The target was pyocin activator protein PrtN from Moraxellaceae.

Target sequence: MNSLNSEFTLYSMLTMRYQAPVVQLEIILKDYFPHMNKQSANKRASRQDLPFPVFKSDNSQKSPYLVDLKEFSIYLYKQSQISAKDWRSLHE

Starting antibody Fv, numbered sequentially along each chain: VH: QVQLVQSGAEVKKPGASVKVSCKGSGYDFIAKPIHWVRQAPGQRLEWIGEINPEMDFAKYNQKFKGRVTLTVDISASTAYMELSSLRSEDTAVYYCARANSDDPLTDFDIWGQGTLVTVSS VL: DVVMTQSPLSLPVTPGEPASISCRSSQSLRYDDDTYLLNWYLQKPGQSPQLLIYGASNRASGVPDRFSGSGSGTDFTLKISRVEAEDVGVYYCMQDGESPDTFGQGTKVEIK

Predicted structure:
């Protein structure tokens, strides 16, 4: 098995948790990045300054930023691999 | 009290690297991104990049692409900026400055004291 | 990159008199209906920059009310209603709307 199967498993579990393939950025922030509020995150989103892509369903200023859980799972998987490598370096 | 304290002045030769540290105190370090800005003699301030310790994510001014690396050590409440392949035009005072993750309008509310890096042959 | 242009670059002032510094951006800094991503900093002699004004018009904590910011779109102004000796230094505007963040050239304010 390769990393694509692991990423798909993470994506599947995220979609089960949120009961959708796409989730508002604010919800991801509340669960994963508690130090960043919605207004600061929206500024970063408008500048493409987040470590995962975000989008809007239309061009309205009032539309929330949305996160494709497939893209977020890629970010989470990457972060987990960095941490696992660091852990092995300390204990090997 | 909230402060950012930087490492001391450095003198380097062209082609070398420099690593400047920025230690934060008096606040929750993970909650506030750190920006890096430099000022060459007689020149305007120039943004180098930002690191967000909560997201483990750095964003760079493309002018410095491939030469700058921003890192953090959260347990030591310290941010680092490493600039490689130094040139004489990299002679400047390097500042760290804190972002405000709670208010998109207020950035650089606290600045470090600056670190003079001199690049001379 | 967004180009920030300040005017004047040198501003000799008499204490007690008003002072005005202009900053122009190469594109709109509008964030939403009433806010702009434009900050002003003061760098006193021998010191690090300090935040004066954020969002074009909001004074940072501890900044005296003789400092005020105004403007919209691409044209912004910092005013000092009565200059004091402690206000000398270099004033910078900065835009925070587009990466990379960019600064104006600076305006050196000094007592004549």
């Amino acid at each position: 098995m390769n990393s694509l199967n692991s990423e798909f498993t993470l994506y599947s579990m995220l979609t089960m948790r949120y009961q959708a393939p796409v989730v508002q950025l604010e919800i991801i922030l509340k669960d994963y990045f508690p130090h960043m509020n919605k207004q600061s995150a929206n500024k970063r989103a408008s500048r493409q300054d987040l470590p995962f892509p975000v989008f809007k369903s239309d061009n309205s200023q009032k539309s929330p930023y949305l996160v494709d859980l497939k893209e977020f799972s890629i970010y989470l998987y990457k972060q987990s691999q960095i941490s696992a490598k660091d852990w092995r370096s300390l204990h090997e | 009290q909230v402060q950012l304290v930087q490492s001391g002045a450095e003198v380097k030769k062209p082609g070398a690297s420099v690593k400047v540290s920025c230690k934060g105190s008096g606040y929750d370090f993970i909650a506030k991104p750190i920006h890096w800005v430099r000022q060459a003699p007689g020149q305007r301030l120039e943004w180098i990049g930002e690191i967000n310790p909560e997201m483990d994510f750095a964003k760079y001014n493309q002018k410095f692409k491939g030469r700058v690396t921003l890192t953090v050590d959260i347990s030591a409440s310290t941010a680092y900026m490493e600039l490689s392949s130094l040139r004489s035009e990299d002679t400047a005072v390097y500042y760290c400055a804190r972002a405000n993750s709670d208010d998109p309008l207020t950035d650089f509310d606290i600045w470090g004291q600056g670190t003079l890096v001199t690049v001379s042959s | 990159d967004v180009v920030m242009t300040q005017s004047p670059l040198s501003l000799p002032v008499t204490p007690g008199e008003p002072a005005s510094i202009s900053c122009r951006s190469s594109q709109s800094l509008r964030y939403d209906d009433d806010t702009y991503l434009l900050n002003w900093y003061l760098q006193k002699p021998g010191q690090s920059p300090q935040l004066l004004i954020y969002g074009a018009s909001n004074r940072a904590s501890g900044v005296p009310d003789r400092f005020s910011g105004s403007g919209s779109g691409t044209d912004f102004t910092l005013k000092i209603s009565r200059v004091e000796a402690e206000d000398v230094g270099v004033y910078y505007c900065m835009q925070d709307g587009e990466s990379p963040d960019t600064f104006g050239q600076g305006t050196k304010v000094e007592i004549k």

None of these antibodies was made or assayed; all structures and binding effects are predictions.

## Mutant 1

The heavy swaps A31H, F57R and S101T came together. Ala31 had rested on target His35, Phe57 had covered target Asp49, Leu50 and Pro51, and the Ser101 backbone had hydrogen-bonded to target Ser40. Predicted binding fell far below that of the starting design. No reliable complex emerged, so the cause could not be traced.

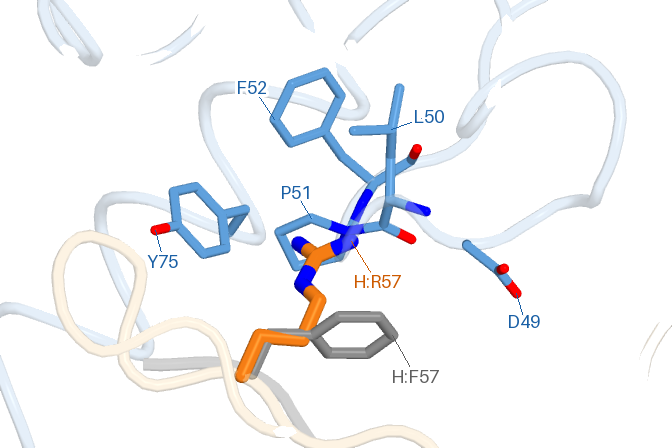
Heavy F57R, laid onto the earlier pose, with the old side chain gray, the new one orange, and target Asp49, Leu50, Pro51, Phe52 and Tyr75 blue. Throughout, dashed lines are the polar contacts of just the one model drawn; only those that persist from model to model count as bonds in the text.

## Mutant 2

Heavy M55L changed a methionine nestled among target Phe33, Met36, Leu50 and Pro51. The swap was a large loss for predicted binding, and the antibody could not be placed with confidence. Since leucine is also hydrophobic, this patch probably preferred methionine's flexible, unbranched shape.

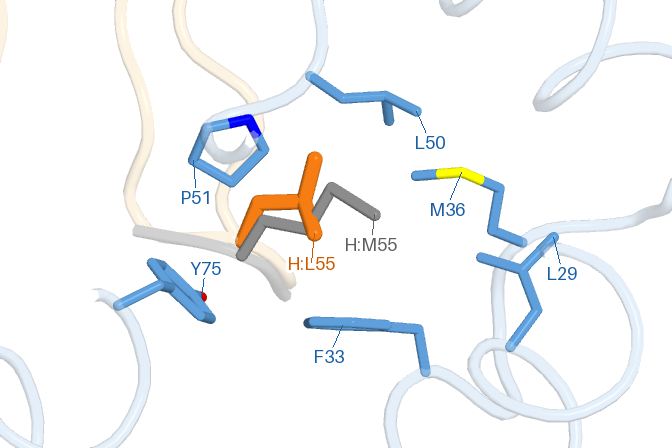
Heavy M55L among target Leu29, Phe33, Met36, Leu50, Pro51 and Tyr75.

## Mutant 3

Heavy P33L replaced a CDR-H1 proline that grazed target Arg44. The modelled grip was looser than before. Leucine lay against Arg44, but heavy Ser101 lost its bond to target Ser40 and light Leu37 its packing against target Lys43. Extra bulk may have disturbed the surrounding fit.

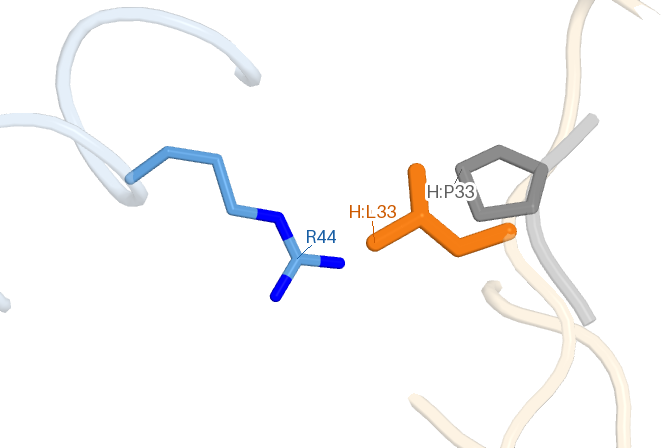
Heavy P33L beside target Arg44.

## Mutant 4

Heavy E54M replaced a CDR-H2 glutamate that lay against target Phe33 and His35 and hydrogen-bonded to the histidine's backbone and side chain. This mutant was predicted to bind far more weakly, and its position was uncertain. Methionine lacks a carboxylate and presumably could not maintain those bonds.

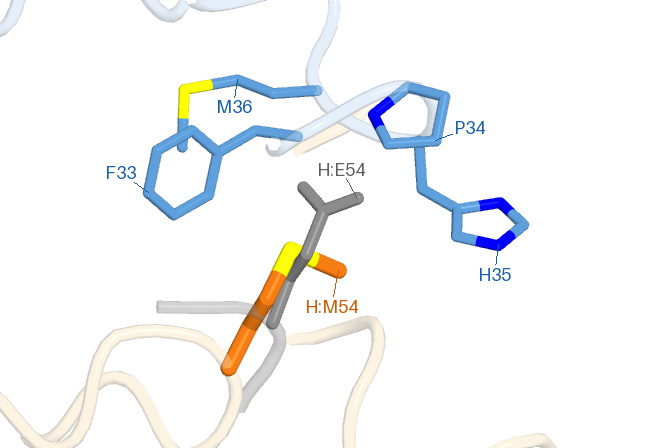
Heavy E54M with target Phe33, Pro34, His35 and Met36.

## Mutant 5

Light E98K reversed the charge of a CDR-L3 residue in marginal contact with target Arg47. Relative to the start, it made a better predicted binder and was carried forward. The lysine remained peripheral. Elsewhere, the light Tyr31 backbone gained a hydrogen bond to target Gln61, while heavy Glu54 and Ser101 lost hydrogen bonding. These contacts did not explain the gain.

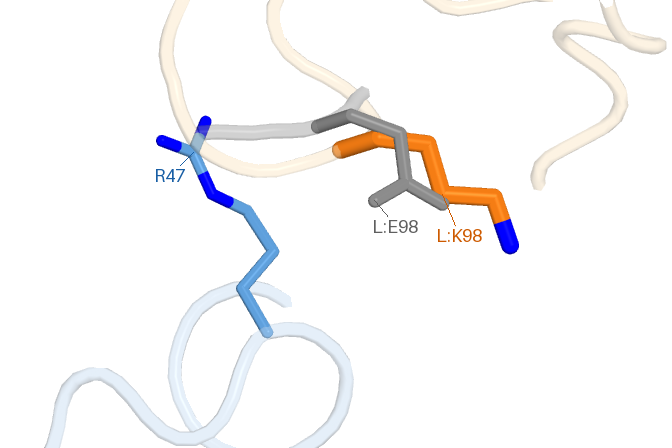
Light E98K near target Arg47.

## Mutant 6

Heavy A31L and E54S changed residues lying against target His35, and light G97D changed one grazing target Arg47. Computed binding dropped sharply against the best design so far, with no dependable structure. Removing heavy Glu54 was a plausible cause, given mutant 4, but was not isolated here.

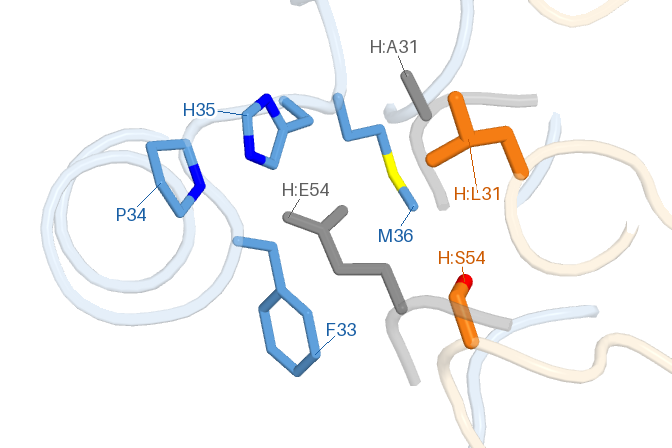
Heavy E54S and A31L with target Phe33, Pro34, His35 and Met36.

## Mutant 7

Heavy N52I and light G97V replaced residues that only brushed target Met36 and Arg47, respectively. The pair was a gain for predicted binding, and both were kept. Heavy Ile52 settled against target Met36 and Arg44. Light Val97 stayed peripheral, although neighboring Asp96 gained a salt bridge to target Arg47. Added hydrophobic packing may have helped, but neither swap was tried alone.

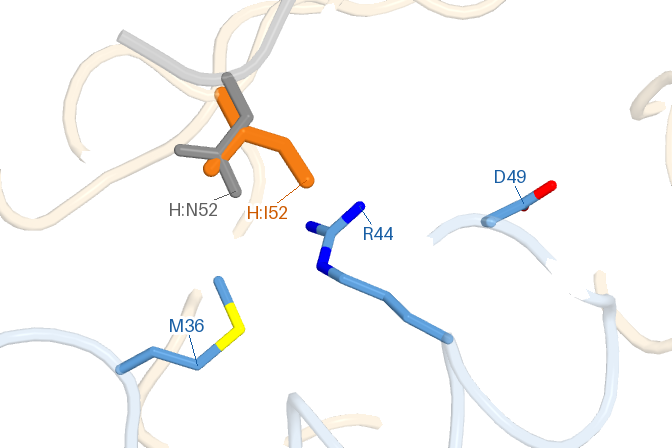
Heavy N52I with target Met36, Arg44 and Asp49.

## Mutant 8

Heavy F57V removed the ring covering target Asp49, Leu50 and Pro51, while light K98E restored glutamate near target Arg47. The predicted grip was much looser than before. Valine reached only Pro51. The shrunken contact surface probably hurt, as may undoing the swap from mutant 5.

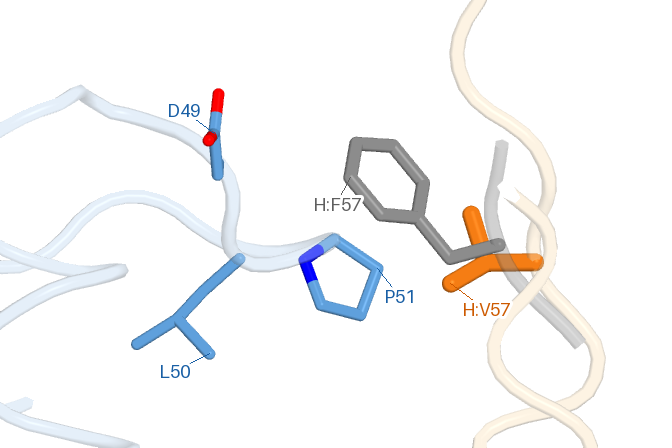
Heavy F57V with target Asp49, Leu50 and Pro51.

## Mutant 9

This mutant combined heavy D28I, P33G and D56N. In the best design so far, Asp28 grazed target His35, Pro33 leaned on target Arg44, and Asp56 hydrogen-bonded to target Gln79. The mutant was predicted to bind more strongly, and all three swaps were carried forward.

Ile28 remained marginal, Gly33 scarcely reached Arg44, and Asn56 kept the hydrogen bond. Heavy Lys59 gained contacts with target Asp49 and the Gln48 backbone, while heavy Ile52 lost its packing against target Met36. Glycine may have let the loops settle differently, though the swaps' effects could not be separated.

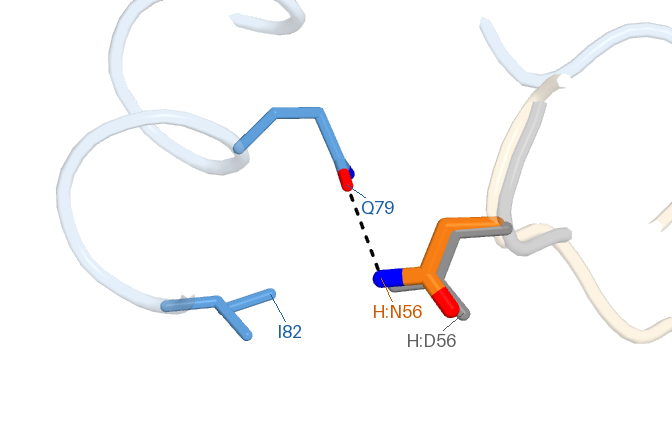
Heavy D56N with target Gln79 and Ile82.

## Mutant 10

Heavy G33D put an acid where glycine had skirted target Arg44. Predicted binding went down. Aspartate formed a salt bridge with Arg44, and heavy Glu50 gained one with target Arg47, but light Asp96 lost its own bridge to Arg47 and heavy Lys59 its bond to target Gln48. As with leucine here, accommodating the side chain seemed to cost more than it returned.

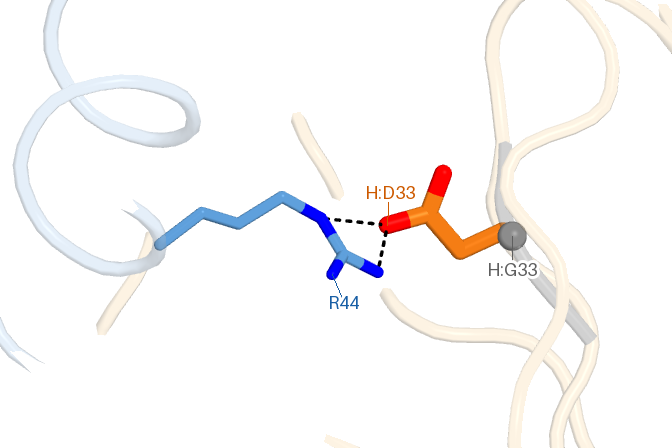
Heavy G33D beside target Arg44.

## Mutant 11

Heavy E54H, A99E and S101K came next. Glu54 had hydrogen-bonded to the target backbone at His35 and Met36, Ala99 had brushed target Arg44, and the Ser101 backbone had bonded to target Asn37 and Ser40. Together they were a large predicted loss. Glu99 paired with Arg44, but His54 and Lys101 made none of their predecessors' hydrogen bonds, which probably outweighed the new salt bridge.

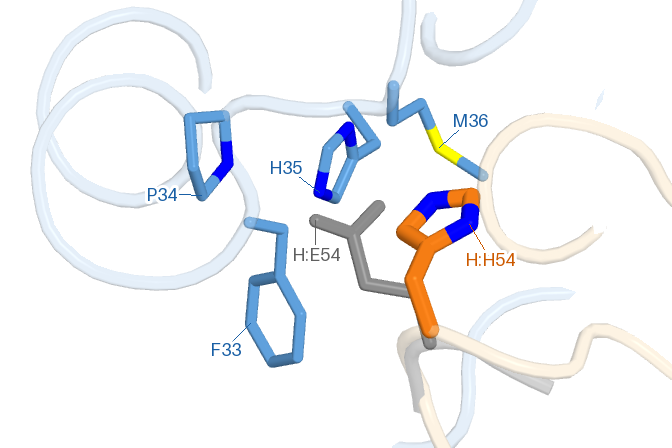
Heavy E54H with target Phe33, Pro34, His35 and Met36.

## Mutant 12

Light Y31I and L37R replaced CDR-L1 residues resting on target Lys43, and light S99I replaced a serine grazing target Arg47 and Asp49. The modelled grip loosened. Ile99 made fuller contact, but Ile31 lost tyrosine's packing and hydrogen bond to Lys43. Arg37 also put positive charge against that lysine, a likely source of repulsion.

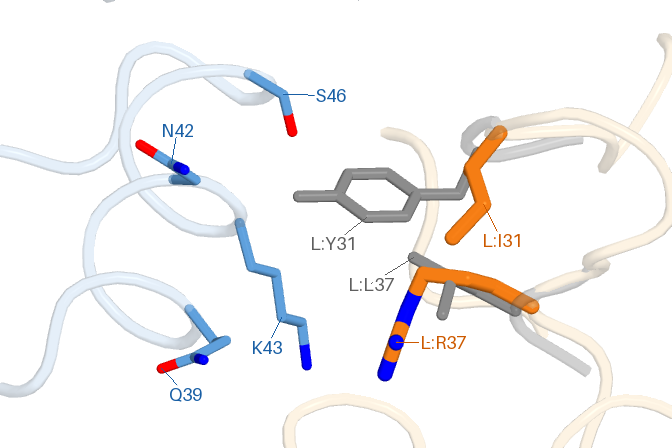
Light Y31I and L37R with target Gln39, Asn42, Lys43 and Ser46.

## Mutant 13

Heavy S101Q lengthened a CDR-H3 residue whose backbone bonded to target Asn37 and Ser40. This mutant was predicted to bind about as strongly as the best design so far and was not kept. The Ser40 bond survived. Because it came from the antibody's backbone, side-chain identity may have mattered little.

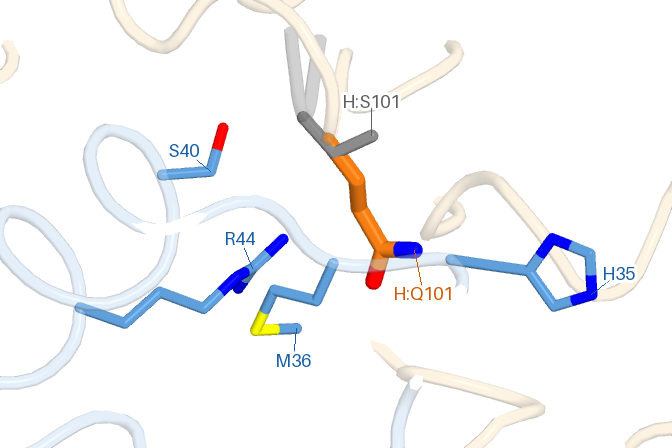
Heavy S101Q with target His35, Met36, Ser40 and Arg44.

## Mutant 14

Heavy N56S and S101D were joined by light Y31M. Asn56 had bonded to target Gln79, Ser101 to target Asn37 and Ser40, and Tyr31 to the target Lys43 backbone. The swaps made a poorer predicted binder. Ser56 kept its bond and Asp101 added a salt bridge to target Arg44, but Met31 hardly reached Lys43. As in mutant 12, losing tyrosine was a possible cause.

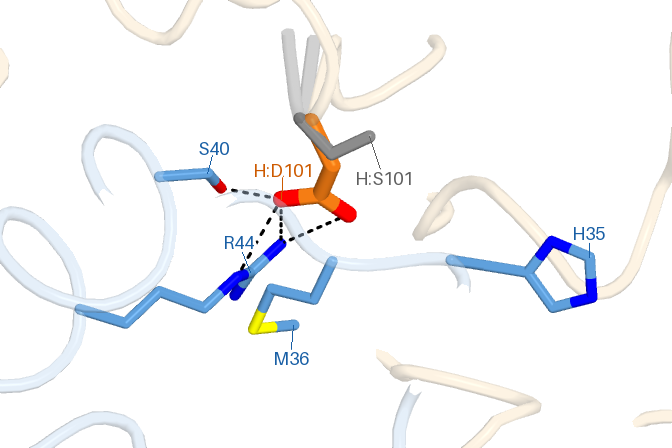
Heavy S101D with target His35, Met36, Ser40 and Arg44.

## Mutant 15

Heavy M55W and N56S accompanied light S99F. Met55 had occupied the hydrophobic patch, its backbone bonded to target Tyr75; Asn56 had bonded to target Gln79; and Ser99 had grazed target Arg47 and Asp49. Predicted binding fell steeply. Tryptophan still covered the patch, but both bonds disappeared, and light Phe99 made little contact. The bulky indole may have displaced CDR-H2.

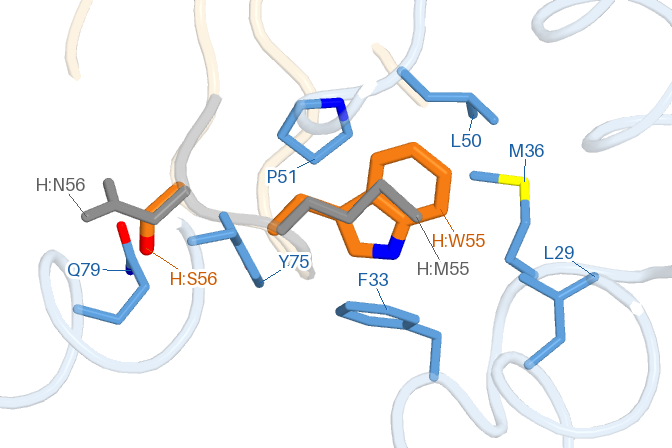
Heavy M55W and N56S with target Phe33, Met36, Leu50, Pro51, Tyr75 and Gln79.

## Mutant 16

Light V97Q changed a valine at the fringe of target Arg47. The swap was essentially neutral for predicted binding, and valine was retained. Glutamine was equally peripheral, suggesting that neither side chain contributed much directly.

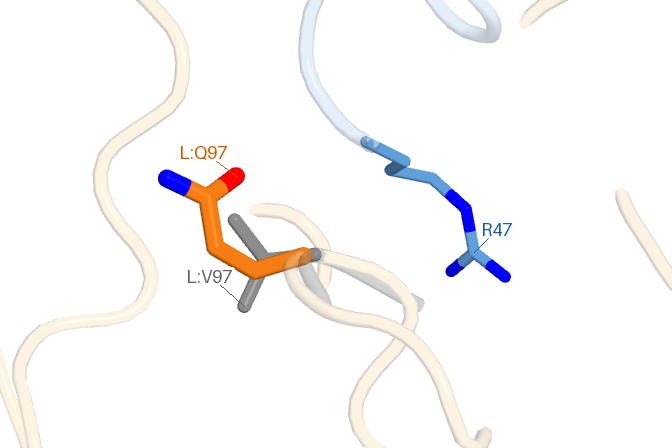
Light V97Q near target Arg47.

## Mutant 17

Heavy E54Q and F57Y altered the glutamate bonded to target His35 and Met36 and the ring covering target Asp49, Leu50 and Pro51. The computed grip was looser than before. Gln54 lost the Met36 backbone bond, and Tyr57 lost the Asp49 contact. Even close chemical relatives apparently fitted less well, though either swap could have been responsible.

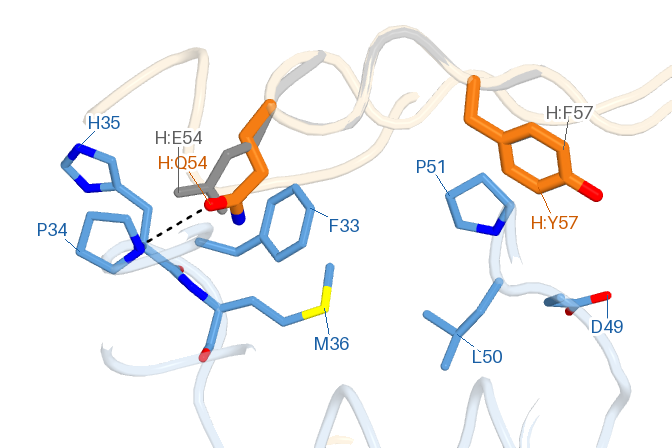
Heavy E54Q and F57Y with target Phe33, His35, Met36, Asp49, Leu50 and Pro51.

## Mutant 18

Heavy G33Y and A99S changed residues skirting target Arg44, while heavy P104E replaced a proline resting on target Gln39 and Lys43. This mutant was predicted to bind far more weakly. Tyr33 gained contacts with target Met36, Ser40 and Arg44, but Glu104 lost both packing and a backbone hydrogen bond to Lys43. That loss, crowding at heavy position 33, or both could explain the result.

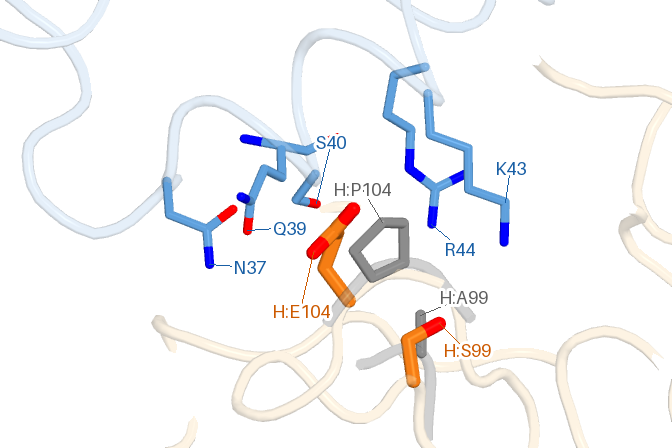
Heavy P104E and A99S with target Asn37, Gln39, Ser40, Lys43 and Arg44.

## The final design

Mutant 9 ranked best overall, with predicted binding far better than the start's. It carried heavy D28I, P33G, N52I and D56N, and light G97V and E98K.

Final sequence: VH: QVQLVQSGAEVKKPGASVKVSCKGSGYIFIAKGIHWVRQAPGQRLEWIGEIIPEMNFAKYNQKFKGRVTLTVDISASTAYMELSSLRSEDTAVYYCARANSDDPLTDFDIWGQGTLVTVSS VL: DVVMTQSPLSLPVTPGEPASISCRSSQSLRYDDDTYLLNWYLQKPGQSPQLLIYGASNRASGVPDRFSGSGSGTDFTLKISRVEAEDVGVYYCMQDVKSPDTFGQGTKVEIK

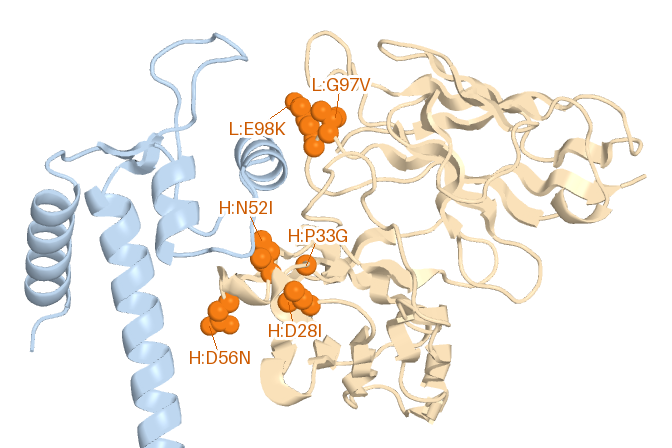
The final complex, with the target pale blue, the antibody pale orange, and side chains that differ from the start as orange spheres.

The predictions favored a closely fitted CDR-H2: heavy Glu54 to hydrogen-bond to the target backbone, with flexible Met55 and aromatic Phe57 over the hydrophobic patch. Hydrophobic Ile52 and polar Asn56 appeared to suit the same loop, although both arrived with other swaps.

The target's basic helix was met by acids, with heavy Glu50 at target Arg44, heavy Asp107 and light Asp96 at target Lys43, and light Asp96 and Asp101 at target Arg47. These acids were never varied. Combined swaps suggested keeping heavy Pro104 and light Tyr31 and Leu37 packed around target Lys43. Lysine was favored over glutamate at light position 98, while heavy 101 and light 97 tolerated glutamine.

The predictions argued against replacing heavy Glu54, Met55 or Phe57, enlarging heavy position 33, or adding a salt bridge to target Arg44 at the expense of existing contacts.